# Substitutions in a minibinder against a coral AAA+ ATPase domain-containing protein

The surface this binder covers consists of two helical stretches and their neighbouring loops, with a mix of nonpolar, polar and charged side chains. It belongs to an AAA+ ATPase domain-containing protein from Scleractinia, the stony corals.

Target sequence: MFKCVEPGFSFKSPSNILIVGPTSCGKTTFLHHLLSENLDLFDERPPRVHYCYGSWQNKFDDMQRHGIEFFKGVPTHDDLTTWFGDKRGGILVLDDLMSEGGYDREILNLFTQYSHHMNVTVCYLCQDMFPQGKYAKTISWNTQYIIAFKNPRDKVALRTLLLQIYPTKWLPVMDIYNACTDRPYGYLLFDVHPASRDSTRLLSHLLRHEGCVRCYREK

Starting minibinder, 91 residues: GMTPEEKKQDKQDIAKFLEKLQRNMRRVKRKQKEVRARGGGGEDEEELKDLEEDFAWLAALFQLTMGLYAALDPDSEYLKEQKEWLARIQQ

This is the structural model for those sequences.
Amino acid sequence: MFKCVEPGFSFKSPSNILIVGPTSCGKTTFLHHLLSENLDLFDERPPRVHYCYGSWQNKFDDMQRHGIEFFKGVPTHDDLTTWFGDKRGGILVLDDLMSEGGYDREILNLFTQYSHHMNVTVCYLCQDMFPQGKYAKTISWNTQYIIAFKNPRDKVALRTLLLQIYPTKWLPVMDIYNACTDRPYGYLLFDVHPASRDSTRLLSHLLRHEGCVRCYREK
Amino acid sequence: GMTPEEKKQDKQDIAKFLEKLQRNMRRVKRKQKEVRARGGGGEDEEELKDLEEDFAWLAALFQLTMGLYAALDPDSEYLKEQKEWLARIQQ
């Protein structure tokens, strides 16, 4: 089913990363490990991390000690210019801020303008594979990496996405996803970056404590 | 293969997702009607274009999801009703 990948995996910067799954599936724990202990997973180590949140969580205390800058709510244009105006890049995290309401346009701008022009990797944490709202298509089409956790209440959304991405091979890919998410806090990375090789697009065990990076493919 | 009980559950899960897509498509149509009623200028035309693209995307997802249902039960009356519903809302 899988092969260990040597030398491992790197996120190509800048990029948009969607982390999706229901509450308590492991999304924040994954991000805690990524941003505190695994910044070398990015092909260019980000010089800064700004974490935008709705409600404070206990994990944020430890992340703050690792130099992550927290901001409540969706950042304004002025905030982003202050943080990233020098174009040296970094990571912007949007933790469950894609709810209905006034954030859709700002998020659209981040996905279409700021990540590309400001060298910013944008990381969205959300509960739905297909977020509601006027700009859900634009967000889905501008994402290069999808980290999908188990979602027992919405099993069809992923199959529909896989039909779009892997029209002939969606069923084997769905089997891989089910196997990867069957373990506690398990996930599968879908690497849909245009520059990535087709043979290395399905990955798990990305974090240092998980052992070697696992790559999945049919055959 | 799937057991009959697994197939029944999968059809129910697919139907739930189709209902979610229907609600989203009705929401987009309602918003289009509201924006057209304002009769505004360039900002309203851009919003209408975005809404039309969202609707087309949702309709494509609906068609793909009906394909999942058809793989399990190609001759169902439920599937026929969904095809008819999609045709009406696209008018």

All structures and outcomes here come from comparing computed models, and none is measured. Each step modifies the running best, and substitutions carry forward only where stated. Residues numbered above 100 are the target's, and the rest are the binder's.

## Step 1: phenylalanine 17 to tryptophan

With phenylalanine 17 changed to tryptophan, interaction with the target is predicted to be disfavoured. Phe17, on the binder's first helix, nestles against target Phe130, Val156 and Ala157. The variant has no reliable bound arrangement, so it is only an inference that the larger ring fits poorly.

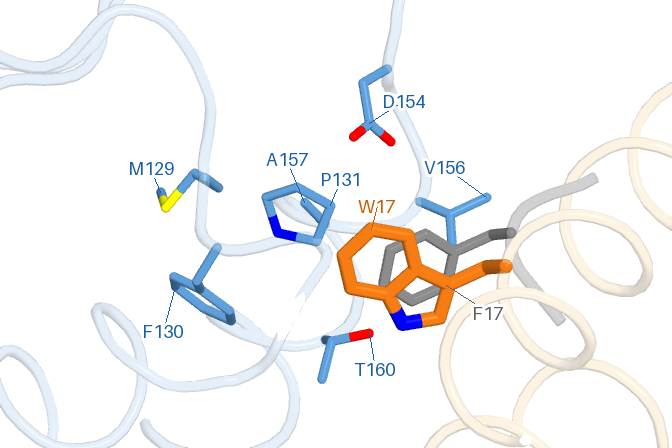
Phenylalanine 17 (gray) to tryptophan (orange), with target residues including Phe130, Val156 and Ala157 in blue. Dashes in these pictures mark polar contacts in a single prediction; the description keeps to bonds found in a majority of the models.

## Step 2: phenylalanine 17 to valine

Against the running best, phenylalanine 17 to valine is predicted to leave a poorer binder. Again its placement is uncertain. Valine is hydrophobic but short, and probably cannot span the patch from target Phe130 to Ala157. With both a larger and a smaller residue losing, shape seems to matter here.

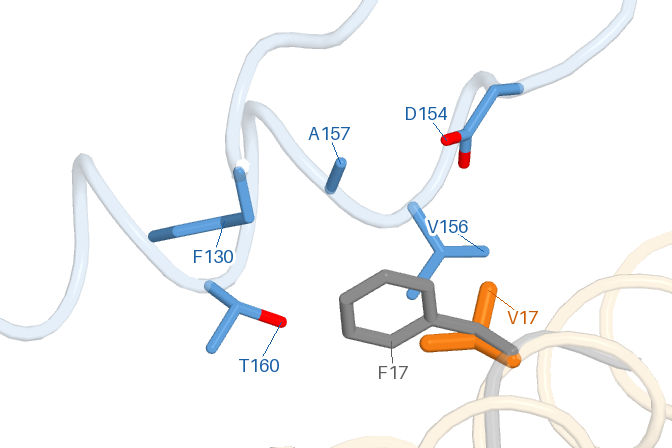
Phenylalanine 17 to valine, overlaid on the earlier pose beside target Phe130, Val156 and Ala157.

## Step 3: phenylalanine 17 to methionine, tryptophan 57 to glutamine

Carrying phenylalanine 17 to methionine and tryptophan 57 to glutamine, the modelled complex appears far less stable than the running best. Trp57, on the second helix, lies against target Ala136 and Lys137 and shares Phe130 with Phe17. Removing both rings leaves no convincing docking, plausibly through lost hydrophobic burial, though their separate costs are unknown.

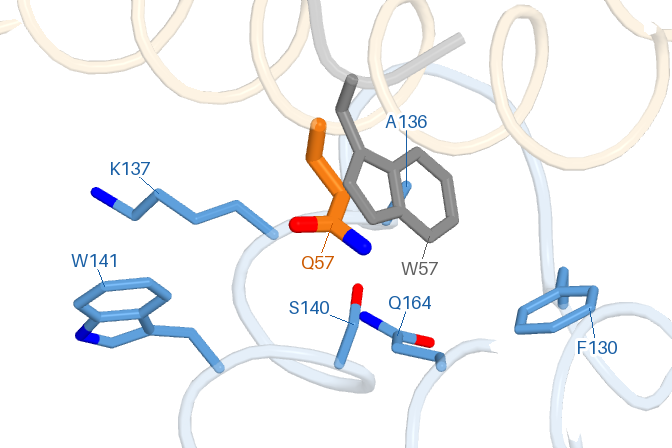
Tryptophan 57 to glutamine, with target Phe130, Ala136, Lys137 and Trp141.

## Step 4: glutamate 47 to tryptophan, aspartate 54 to tyrosine, leucine 64 to phenylalanine

Under glutamate 47 to tryptophan, aspartate 54 to tyrosine and leucine 64 to phenylalanine, binding is expected to be disfavoured. Beforehand, Glu47 forms a salt bridge with target Lys134, Asp54 touches that lysine, and Leu64 meets Thr160 and Gln164. The variant cannot be placed reliably, and either lost charge or added bulk on the second helix could be responsible.

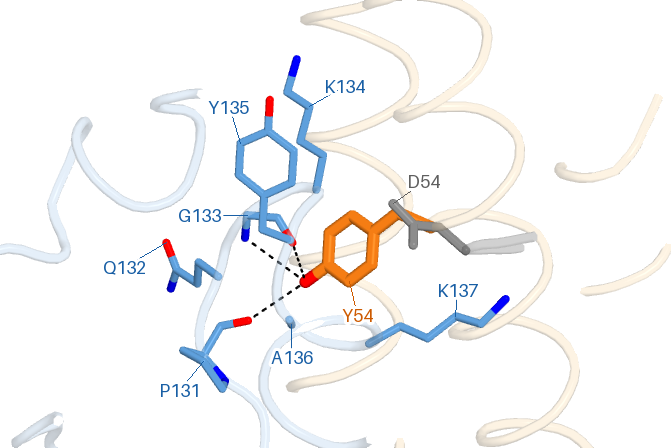
Aspartate 54 to tyrosine, with the target stretch from Pro131 to Lys137.

## Step 5: glutamate 47 to aspartate, aspartate 54 to proline

Glutamate 47 to aspartate with aspartate 54 to proline is predicted to weaken the binder. Both original residues contact target Lys134, and no trustworthy pose emerges without them. Proline tends to disrupt helices, while the shorter acid at 47 may not reach the lysine.

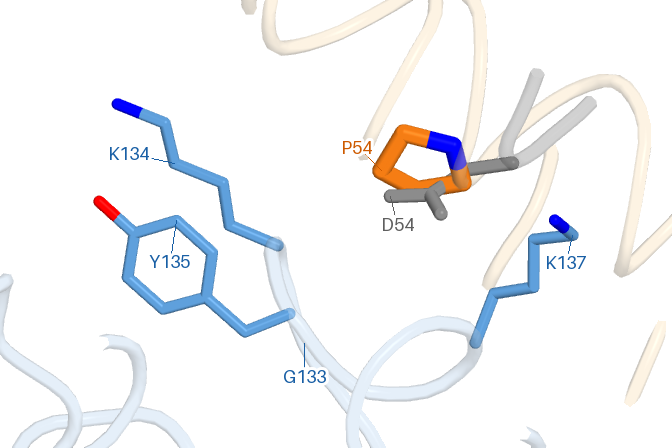
Aspartate 54 to proline, near target Gly133, Lys134 and Lys137.

## Step 6: leucine 61 to asparagine

With leucine 61 changed to asparagine, the computed complex appears more stable, and this becomes the running best. Asn61, on the second helix, keeps leucine's contacts with target Phe130 and Thr160 and adds a hydrogen bond to Gln164. Elsewhere, binder Leu21 reaches Phe130 and Asp50 pairs with Arg105. A compact amide probably suits this border between nonpolar and polar surface.

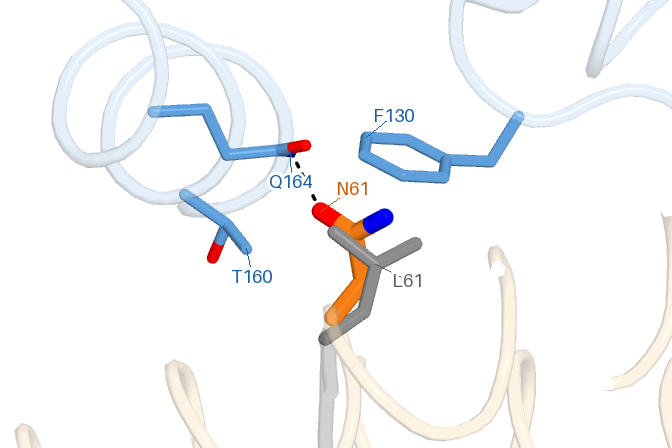
Leucine 61 to asparagine, among target Phe130, Thr160 and Gln164.

## Step 7: threonine 65 to phenylalanine

Under threonine 65 to phenylalanine, interaction is predicted to be strongly disfavoured. Thr65, one turn beyond Asn61, hydrogen bonds to target Thr160. Phenylalanine lacks the hydroxyl and needs much more room, which may explain why the variant finds no well-defined position on the target.

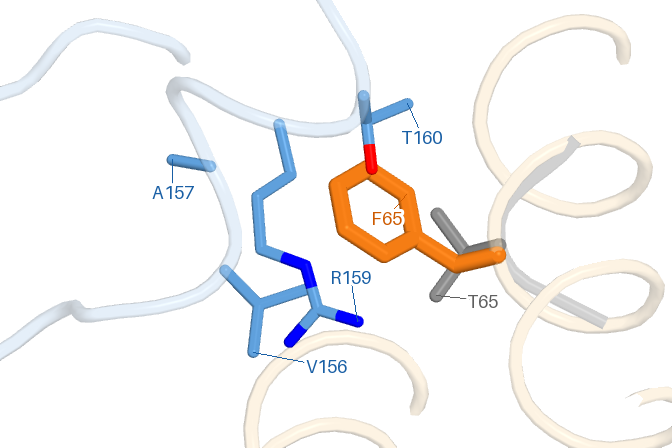
Threonine 65 to phenylalanine, superimposed on the earlier pose near target Val156, Arg159 and Thr160.

## Step 8: glutamate 43 to tyrosine

Glutamate 43 to tyrosine is predicted to leave binding essentially unchanged, so the running best stays. Neither side chain makes a lasting target contact from this spot early in the second helix, so the ring presumably has little to bury against.

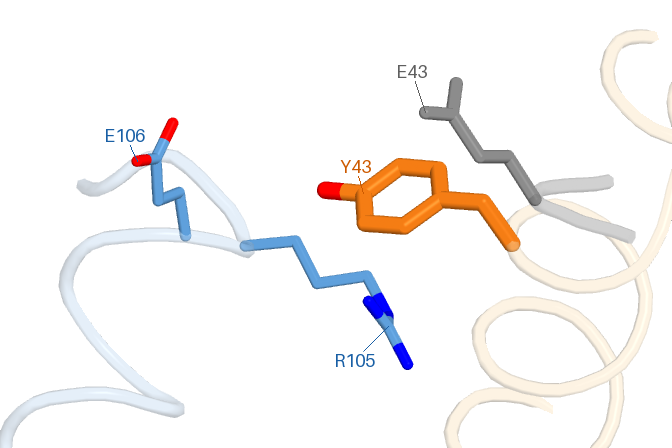
Glutamate 43 to tyrosine, with target Arg105 and Glu106.

## Step 9: leucine 21 to tyrosine, aspartate 50 to glutamate

Carrying leucine 21 to tyrosine and aspartate 50 to glutamate, the modelled complex appears less stable. Tyr21 loses leucine's contact with target Phe130, and Glu50 only grazes Arg105 and Lys137 in place of the Arg105 salt bridge. Binder Asp54 gains a bridge to Lys137, but Phe17, Lys20 and Arg27 part from Phe130, Asp128 and Gln132, respectively. The larger side chains may shift how the first helix sits.

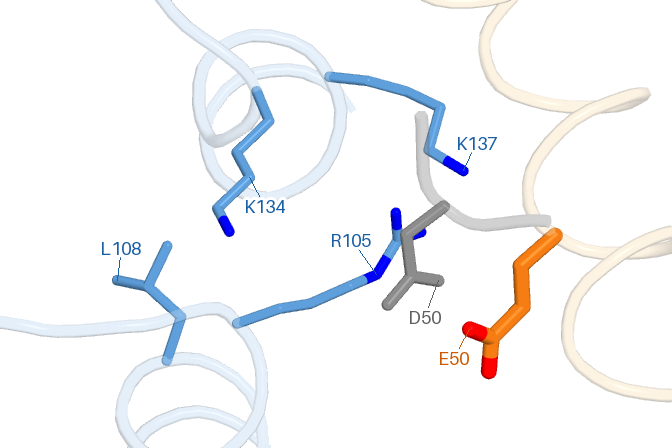
Aspartate 50 to glutamate, with target Arg105, Lys134 and Lys137.

## Step 10: aspartate 10 to serine

With aspartate 10 changed to serine, binding is expected to be heavily disfavoured. Asp10, early in the first helix, forms a salt bridge with target Arg159. Serine is shorter and neutral, and the binder's placement becomes uncertain, suggesting that this charge pair anchors one end of the interface.

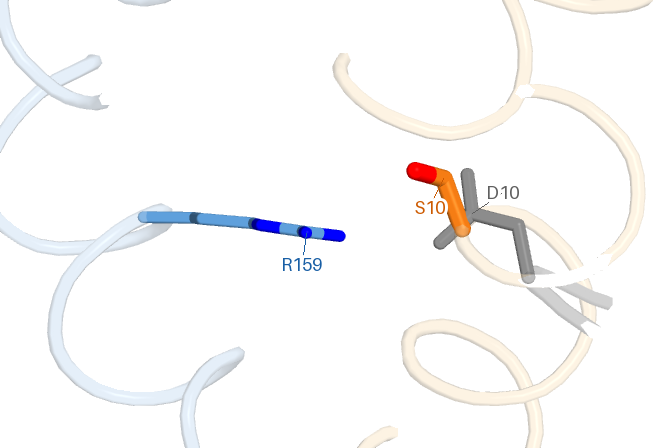
Aspartate 10 to serine, with target Arg159.

## Step 11: asparagine 61 to glutamine, threonine 65 to valine

Asparagine 61 to glutamine with threonine 65 to valine is predicted to give a poorer binder. Gln61 still hydrogen bonds to target Gln164 but leaves Phe130 and Thr160. Val65 trades the Thr160 hydrogen bond for packing against Val156 and Thr160. Binder Ile14, Leu21 and Arg27 also lose contacts, although Asp54 pairs with Lys137. The longer amide, the missing hydroxyl or both may be at fault.

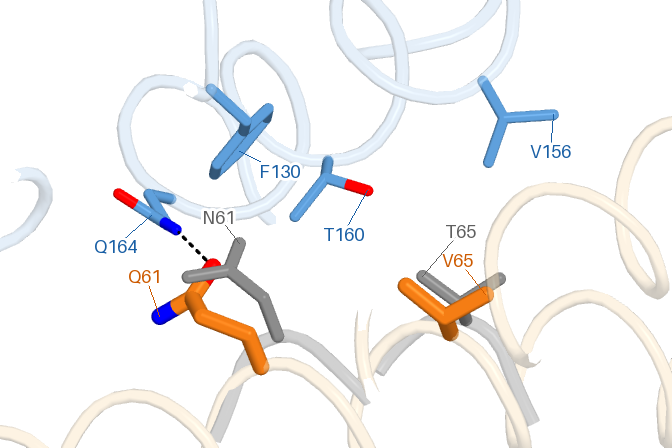
Asparagine 61 to glutamine and threonine 65 to valine, with target Phe130, Val156, Thr160 and Gln164.

## Step 12: arginine 27 to histidine, aspartate 54 to glutamate

With arginine 27 to histidine and aspartate 54 to glutamate, the computed complex appears more stable, and both carry forward. His27 touches target Gln132 as arginine does, now joined by binder Asn24. Where Asp54 meets only Lys134, Glu54 also reaches Gly133 and Ala136 and hydrogen bonds to the backbone of Ala136 and Lys137. Glutamate's extra reach is a plausible explanation, but neither substitution is tested alone.

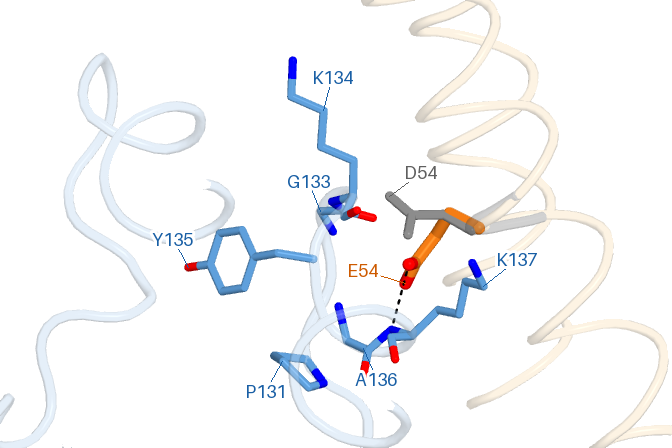
Aspartate 54 to glutamate, with target Gly133, Lys134, Ala136 and Lys137.

## Step 13: aspartate 10 to glutamate, leucine 21 to isoleucine, glutamate 53 to aspartate

Under aspartate 10 to glutamate, leucine 21 to isoleucine and glutamate 53 to aspartate, interaction is predicted to be strongly disfavoured. Glu10 keeps the bridge to target Arg159, Ile21 slips off Phe130, and Asp53 touches Lys137 without its former salt bridge. Binder Trp57 and Leu58 gain contact with Phe130, His27 leaves Gln132, and Glu54 shifts its packing toward Lys137. Even conservative swaps alter reach and branching, though the blame cannot be divided here.

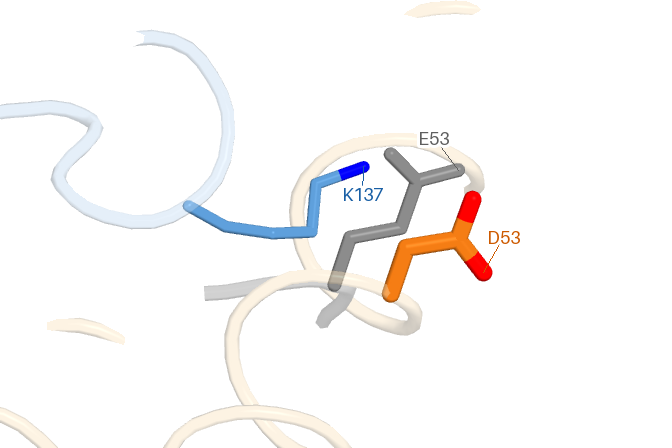
Glutamate 53 to aspartate, with target Lys137.

## Step 14: histidine 27 to arginine, alanine 60 to asparagine, glycine 67 to isoleucine

Together, histidine 27 to arginine, alanine 60 to asparagine and glycine 67 to isoleucine are predicted to make a better binder, which becomes the running best. Position 27 moves from target Gln132 to Lys134. Ala60 and Gly67 have no persistent contacts, whereas Asn60 brushes Gln164 and Ile67 rests against Leu163.

Binder Lys20 gives up bridges to Asp128 and Asp154 and replaces Asn24 in bonding to the Phe130 backbone, while Glu54 and Trp57 gain packing. Isoleucine could both bury nonpolar surface and steady the helix, but its share is not isolated.

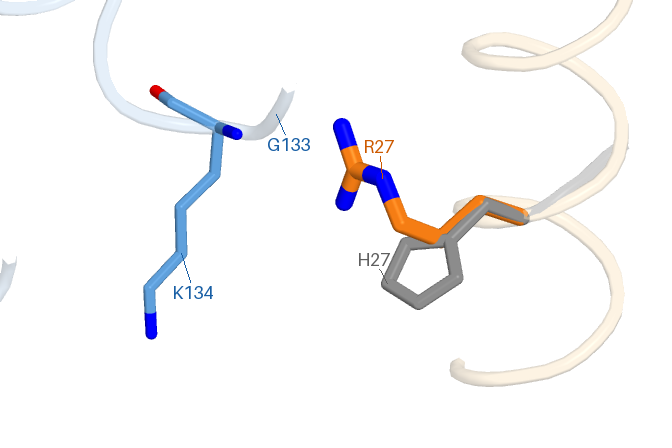
Histidine 27 to arginine near target Gly133 and Lys134, with the old binder overlaid on the new pose.

## Step 15: aspartate 10 to asparagine

Carrying aspartate 10 to asparagine, the modelled complex appears less stable. The salt bridge to target Arg159 becomes a hydrogen bond. Because the two side chains are nearly the same size, this points to the negative charge as the useful feature.

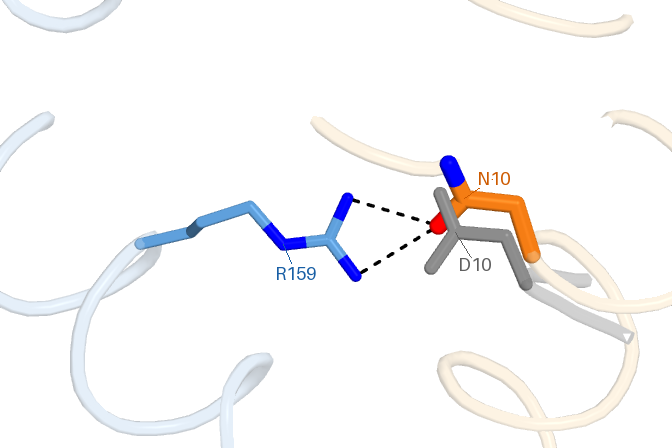
Aspartate 10 to asparagine, with target Arg159.

## Step 16: arginine 27 to valine

Under arginine 27 to valine, interaction is expected to be about the same, and arginine stays. Val27 drops the contact with target Lys134, while binder Asn61 gains packing against Phe130 and Glu54 loses it against Lys137. The arginine's contact therefore seems dispensable.

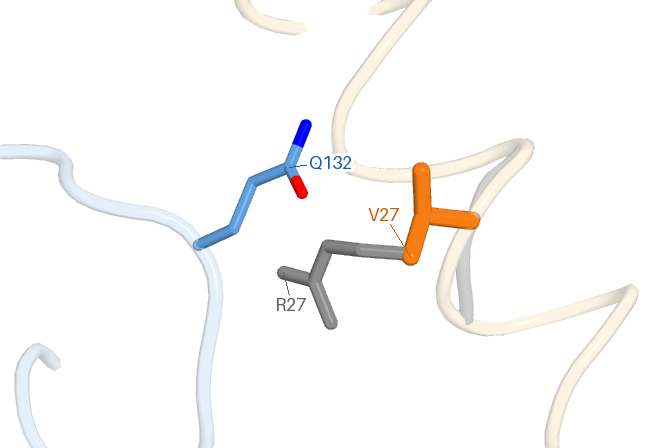
Arginine 27 to valine near target Gln132, with the old binder superimposed on the new pose.

## Step 17: aspartate 10 to serine, isoleucine 14 to leucine, threonine 65 to valine

Aspartate 10 to serine, isoleucine 14 to leucine and threonine 65 to valine are predicted to leave a much poorer binder. Ser10 holds target Arg159 by a hydrogen bond instead of a salt bridge, Leu14 keeps the Val156 contact, and Val65 exchanges the Thr160 hydrogen bond for contact with Val156. Binder Asp13 picks up Lys155, but Phe17 leaves Ala157 and Lys20 leaves Phe130. The weakened polar pairings are likely contributors, though the effects are mixed together.

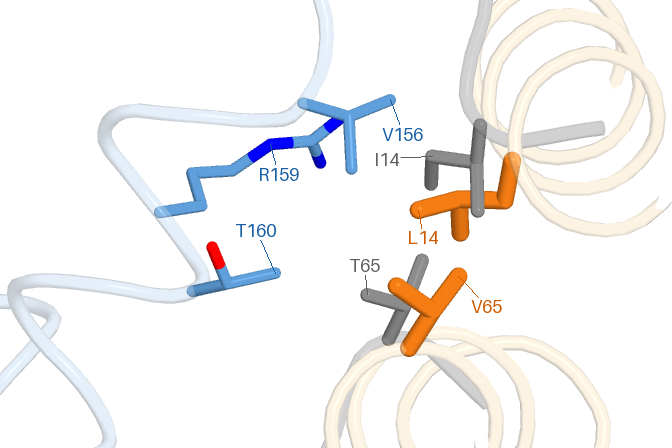
Isoleucine 14 to leucine and threonine 65 to valine, with target Val156, Arg159 and Thr160.

## The resulting design and what the target wants

The best design overall comes from step 14 and is predicted to bind far better than the start, with a confidently modelled interface. It carries aspartate 54 to glutamate, alanine 60 to asparagine, leucine 61 to asparagine and glycine 67 to isoleucine.

Final sequence: GMTPEEKKQDKQDIAKFLEKLQRNMRRVKRKQKEVRARGGGGEDEEELKDLEEEFAWLANNFQLTMILYAALDPDSEYLKEQKEWLARIQQ

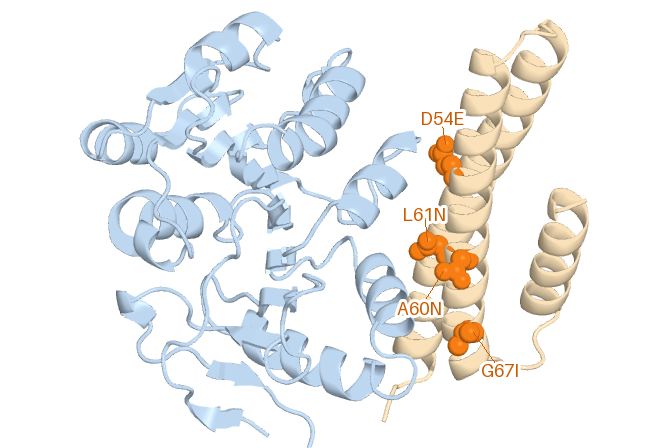
The final complex, with the target pale blue, the binder pale orange and side chains that differ from the start as orange spheres.

The predictions favour a hydrophobic centre around target Phe130, built from binder Phe17, Leu21 and Trp57, with the tryptophan also covering Ala136, Lys137, Ser140 and Trp141. Aliphatic residues extend it: Ile14 against Val156, Leu64 and Ile67 against Leu163, and Leu68 against Arg159 and Trp170.

Among polar residues, they favour aspartate at 10 facing target Arg159, a small hydroxyl-bearing residue at 65 facing Thr160, and asparagine at 61, which still meets Thr160 in the final model although its Gln164 hydrogen bond does not persist. Glu54 beside Lys137, like Asn60 and Ile67, is supported only in combination.

Binder positions 27 and 43 tolerate the single substitutions tried. The predictions argue against resizing Phe17, neutralising Asp10 or putting a large ring at 65, and, on the weaker evidence of combined substitutions, against replacing Leu21 or Trp57, valine at 65, and proline or tyrosine at 54.